# Shaping a nanobody against the protease Prp

The target is Prp, a ribosomal processing cysteine protease from Eubacteriales. Its binding site combines a helical surface, neighboring strands and exposed loops, mixing hydrophobic side chains with acidic ones. All structures and binding outcomes here come from computation, not experiment.

Target sequence: MTKVVFRRDAEGMVSSVDILGHAGYADEGEDIVCAAITSAVQLAHIMLNDMMGLVFDTVVEQEGAHIAMDFSDDVREAAQNVLEALQMHYREMQENYPEFIQVTEV

Starting nanobody: QVQLQESGGGLVQPGGSLRLSCAASGSVFEDHQAGWYRQAPGKQRELVAAITKVDGTRYADSVKGRFTISRDNAKNTVYLQMNSLKPEDTAVYYCTAIRYFAGEEYWGQGTQVTVSS

Numbering is sequential along each chain rather than following an antibody scheme. Every change is in the binder, and each variant is compared with the running best, initially the starting design.

At the start, binder F101 in CDR3 rests against target V41, Q42, H45, V60 and I67, while binder Y100 lies on target H45 and T58. CDR2 meets target D50, G53 and V55, and binder Q33 in CDR1 hydrogen-bonds to target N49.

## G to L at position 56, R to F at 58, Y to I at 100

These three changes are strongly disfavored by the calculation. Binder R58 normally lies against target V55, forms a salt bridge with D57 and hydrogen-bonds to S72. Phenylalanine can supply neither polar interaction, but the variant has no reliable pose, and the other changes may also contribute.

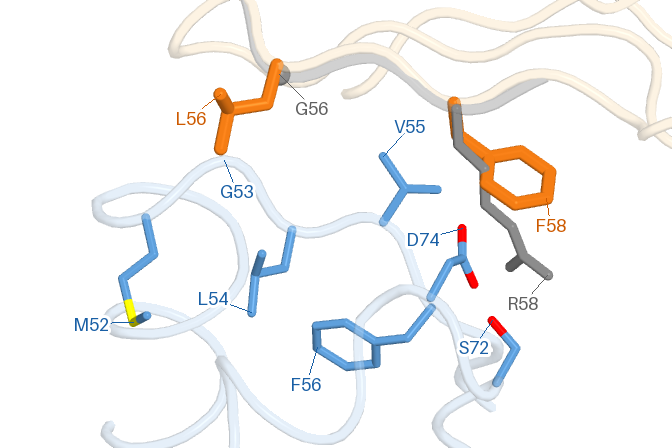
Changes at 56 and 58, overlaid on the earlier pose near target G53, V55 and S72, with old side chains gray, new ones orange and target residues blue. The close-ups each come from a single predicted structure, whose polar contacts are dashed; the discussion ignores those that don't recur across predictions.

## K to P at position 53

Proline here is predicted to weaken binding. Binder K53 in CDR2 packs against target D50 and pairs with its charge, whereas proline keeps no consistent contact. Both the lost charge and a more constrained backbone could matter.

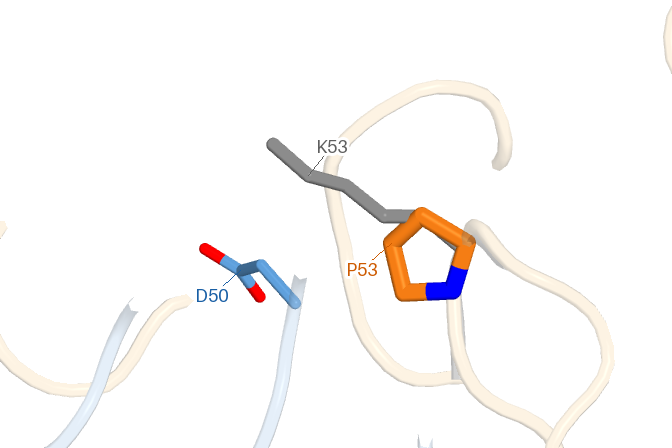
K to P at position 53, beside target D50.

## K to P at position 53, D to G at 55, I to Y at 98

This combination comes out far behind in the prediction and cannot be placed confidently. Proline again removes the charge facing target D50. Binder D55 and I98 have no regular target contacts to lose, so any added cost may involve loop shape.

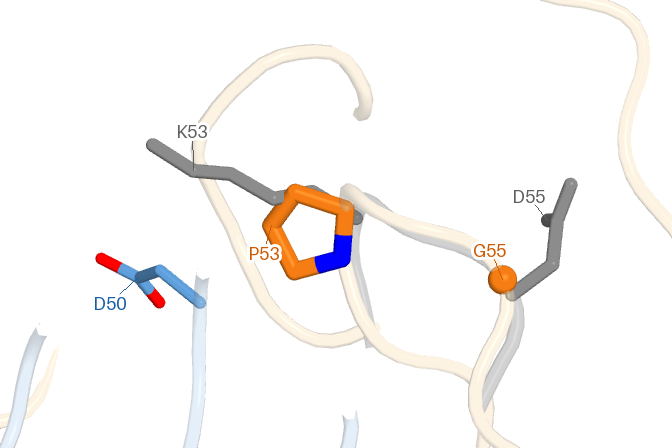
Changes at 53 and 55, with target D50.

## G to E at position 56

Glutamate is inferior by the score, with no dependable pose. Binder G56 only grazes target G53 and V55. Glycine may permit a turn or close approach that a charged side chain hinders.

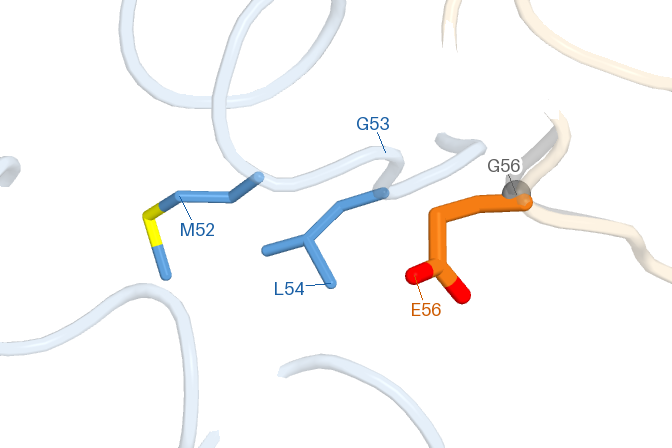
G to E at position 56, overlaid on the earlier pose near target M52, G53 and L54.

## T to D at position 52

Aspartate is predicted to destabilize the complex greatly. Binder T52 sits against target G53, which offers backbone but no compensating charge. Threonine's particular size and polarity may suit this spot, though the new pose is too uncertain to tell.

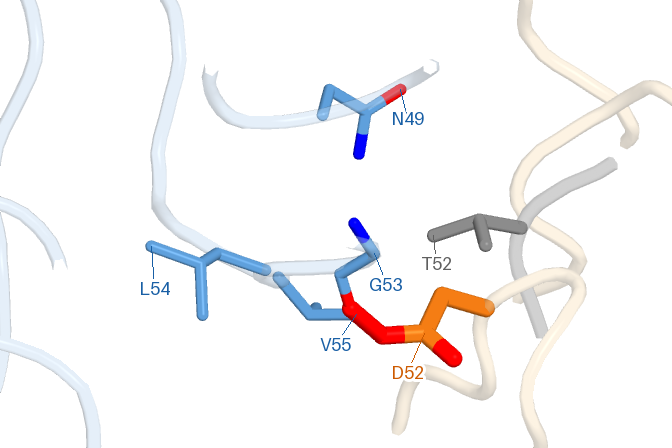
T to D at position 52, near target N49, G53 and V55.

## Y to H at position 100

Histidine comes out about level in the prediction and is not retained. Like tyrosine, it lies against target H45 and T58, suggesting that either flat ring can serve here.

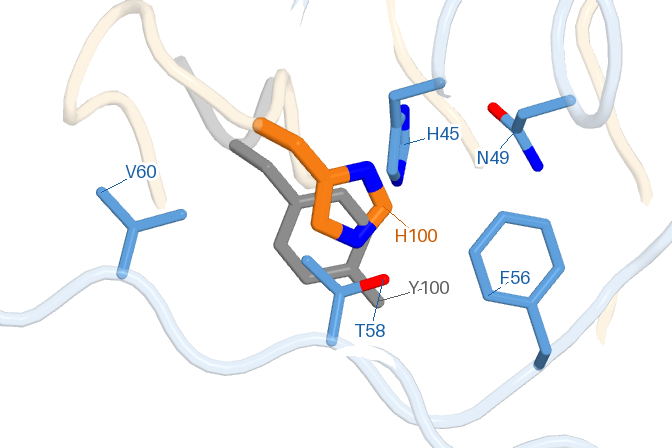
Y to H at position 100, near target H45 and T58.

## T to V at position 52, G to E at 56, Y to K at 100

The calculation heavily disfavors this trio and yields no trustworthy pose. It removes the hydroxyl from the residue facing target G53, repeats the unfavorable glutamate and replaces the ring on target H45 with a flexible chain. Their effects cannot be separated.

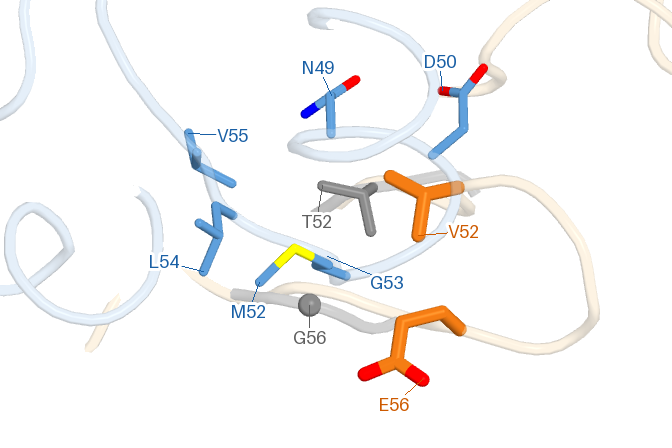
Changes at 52 and 56, near target M52, G53 and V55.

## F to S at position 101

Serine is favored by the calculation, and this variant becomes the running best. Phenylalanine's broad contact with target V41, Q42, H45, V60 and I67 gives way to a modest one with I46. Meanwhile, binder Y100 gains packing against target N49 and F56, plus a hydrogen bond to the F56 backbone.

There are costs, as binder K53 loses its salt bridge to target D50 and binder V54 its packing there. A small residue at 101 may let CDR3 settle better, which shows why a change must be read together with its neighbors.

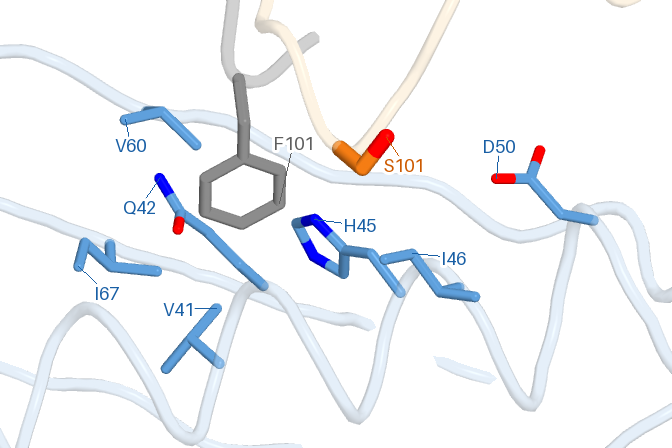
F to S at position 101, near target V41, H45, I46 and V60.

## R to K at position 58

Lysine is predicted to strengthen binding and is carried forward. In the running best, binder R58 packs against target V55, hydrogen-bonds to S72 and now forms its salt bridge with D74. Lysine keeps all three interactions, so the contacts do not explain the gain.

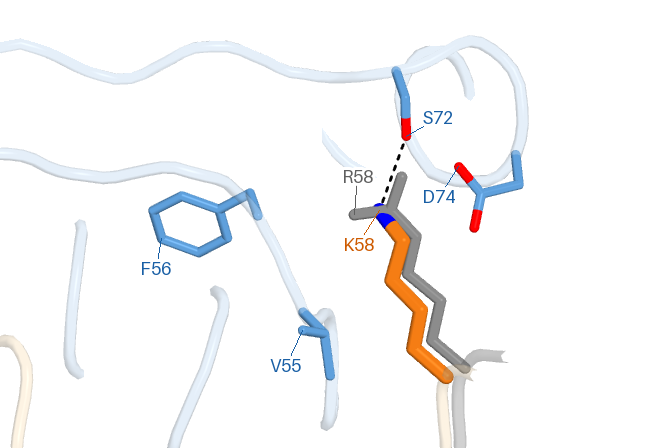
R to K at position 58, near target V55, S72 and D74.

## E to S at position 30

This CDR1 change is essentially neutral by the score, so the glutamate stays. Neither side chain makes lasting contact with the target.

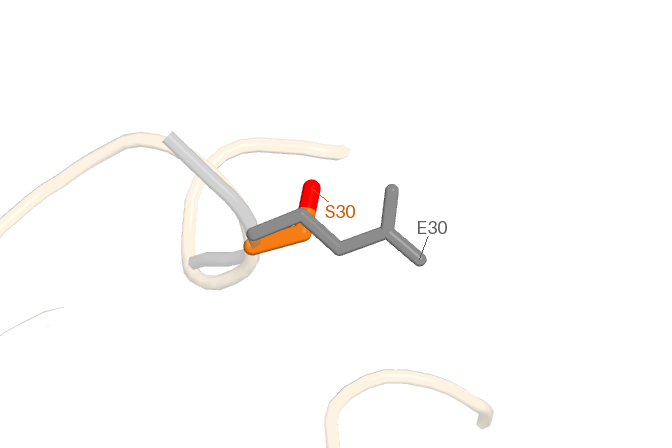
E to S at position 30, with no target residue close enough to show.

## I to E at position 98, R to K at 99, Y to W at 100

This CDR3 variant comes out ahead in the prediction, and all three changes enter the running best. Position 98 stays off the target, while binder K99 forms a salt bridge with target D50 that arginine did not.

Tryptophan gives up tyrosine's hydrogen bonds and its contacts with target N49 and F56. It keeps packing on H45 and T58 and extends across V41, Q42, V60 and I67, the patch once covered by binder F101. A broad ring plausibly suits this largely hydrophobic surface, but no single change can take the credit.

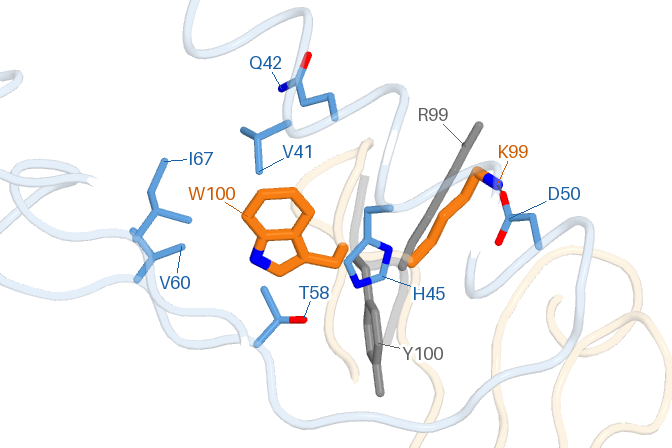
Changes at 99 and 100, near target V41, H45, D50, V60 and I67.

## T to R at position 52, G to S at 56, K to R at 99

Together these changes are far inferior by the score, leaving the pose unresolved. Two enlarge binder residues beside target G53, and the third alters the partner of target D50. Crowding is possible, but no one cause is isolated.

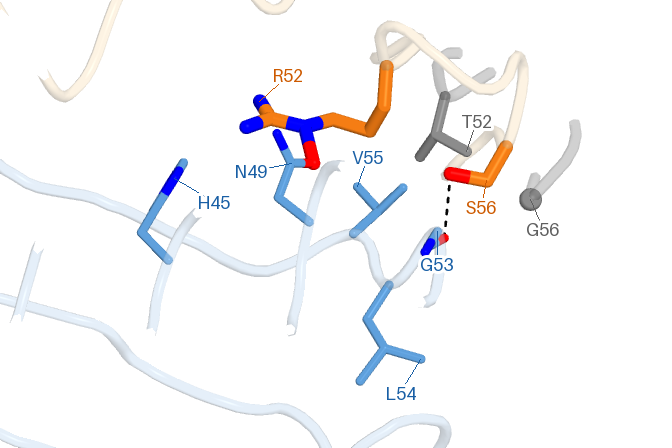
Changes at 52 and 56, near target N49, G53 and V55.

## T to V at position 52, V to T at 54, S to L at 101

This set is predicted to weaken binding sharply, and no convincing pose emerges. The CDR2 changes preserve shape but swap polarity, at 52 against target G53 and at 54, which skims target residues 49 to 53. Leucine adds bulk where serine meets target I46. Any of these could contribute.

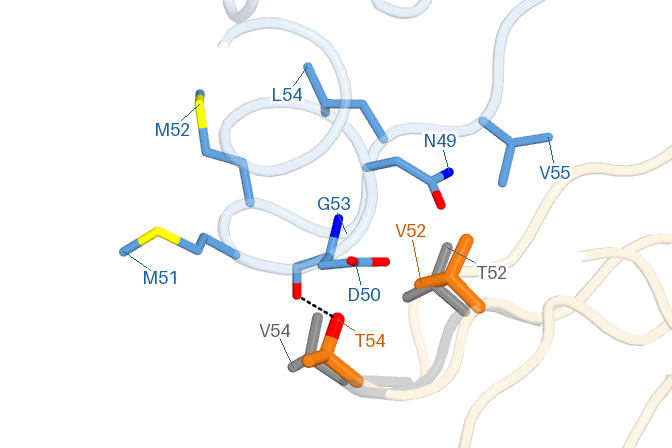
Changes at 52 and 54, near target D50, M52 and G53.

## T to L at position 52, V to P at 54, S to T at 101

These changes are predicted to destabilize the complex severely. They enlarge the residue facing target G53, constrain the CDR2 backbone and add a branch beside target I46. With the pose uncertain and the changes combined, threonine at 101 cannot be judged alone.

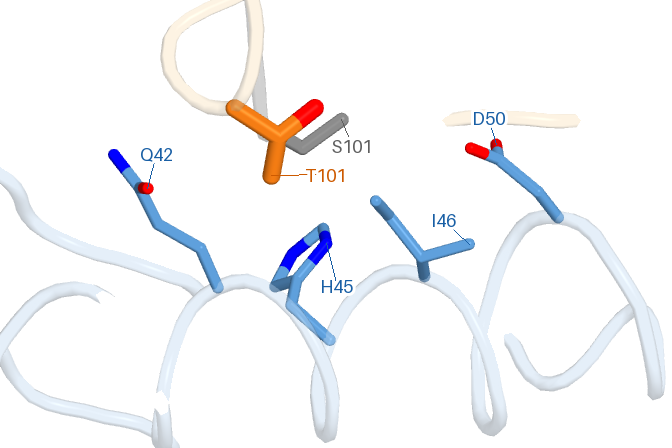
S to T at position 101, near target H45 and I46.

## W to N at position 100

Asparagine falls far behind in the prediction. It still touches target H45 and T58 but no longer reaches V41, Q42, V60 or I67. Binder K99 also loses its salt bridge to target D50, and binder S101 trades target I46 for H45. The large ring appears both to cover the patch and to position its neighbors.

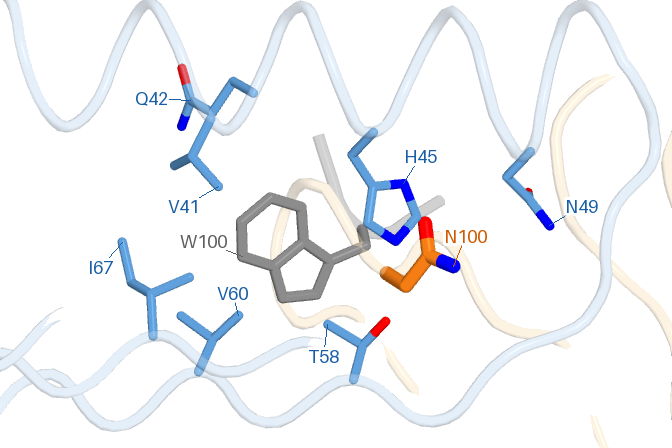
W to N at position 100, near target V41, H45, V60 and I67.

## S to Q at position 101

Glutamine is disfavored by the calculation. It keeps the contact with target I46 and adds a hydrogen bond to H45, but binder K99 loses its salt bridge to target D50, and binder W100 leaves target T58. The new bond apparently fails to repay the disturbance from a longer side chain.

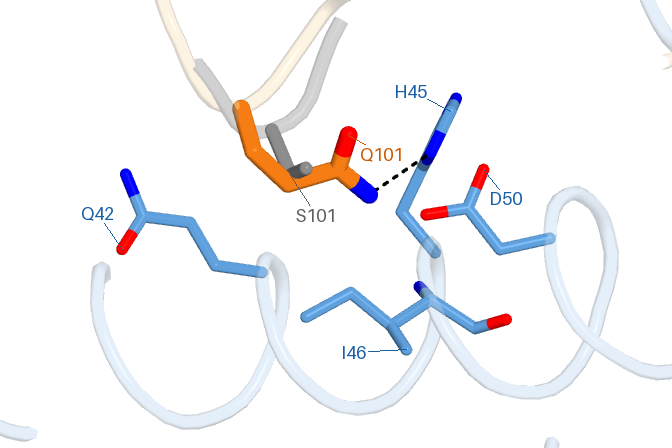
S to Q at position 101, near target H45, I46 and D50.

## What this target wants from a binder

The overall best design carries K58, E98, K99, W100 and S101. It is far superior to the start by the score, with moderate confidence in its predicted interface.

Final nanobody: QVQLQESGGGLVQPGGSLRLSCAASGSVFEDHQAGWYRQAPGKQRELVAAITKVDGTKYADSVKGRFTISRDNAKNTVYLQMNSLKPEDTAVYYCTAEKWSAGEEYWGQGTQVTVSS

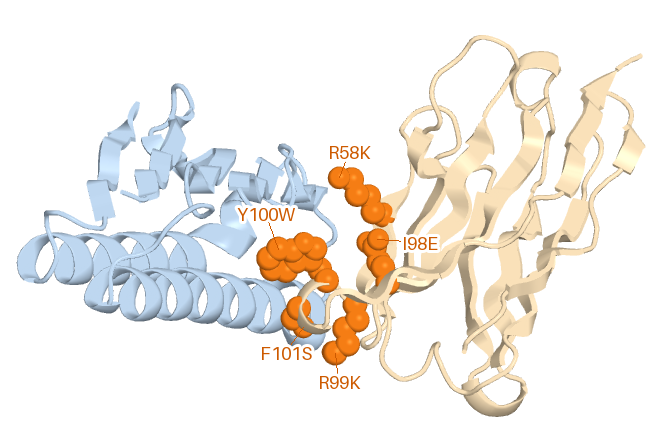
The final complex, with the target pale blue, the binder pale orange and side chains that differ from the start as orange spheres.

The predictions favor a large aromatic at binder position 100, spanning target V41, Q42, H45, T58, V60 and I67, followed by a small serine at 101 against target I46. They also favor positive charge facing the acidic residues: binder K58 reaches target D74, and binder K99 pairs with target D50, although K99 is never tested alone.

Elsewhere, the favored design keeps binder T52 against target G53, binder K53 against target D50 and glycine at binder position 56. Binder Q33 and A50 rest on target V55, with Q33 also hydrogen-bonding to N49, but neither is varied.

The calculations argue against acidic residues at binder positions 52 and 56, proline at 53, asparagine at 100, and phenylalanine or glutamine at 101. Every variant that alters T52 or G56 is predicted to bind less well, though most carry other changes too.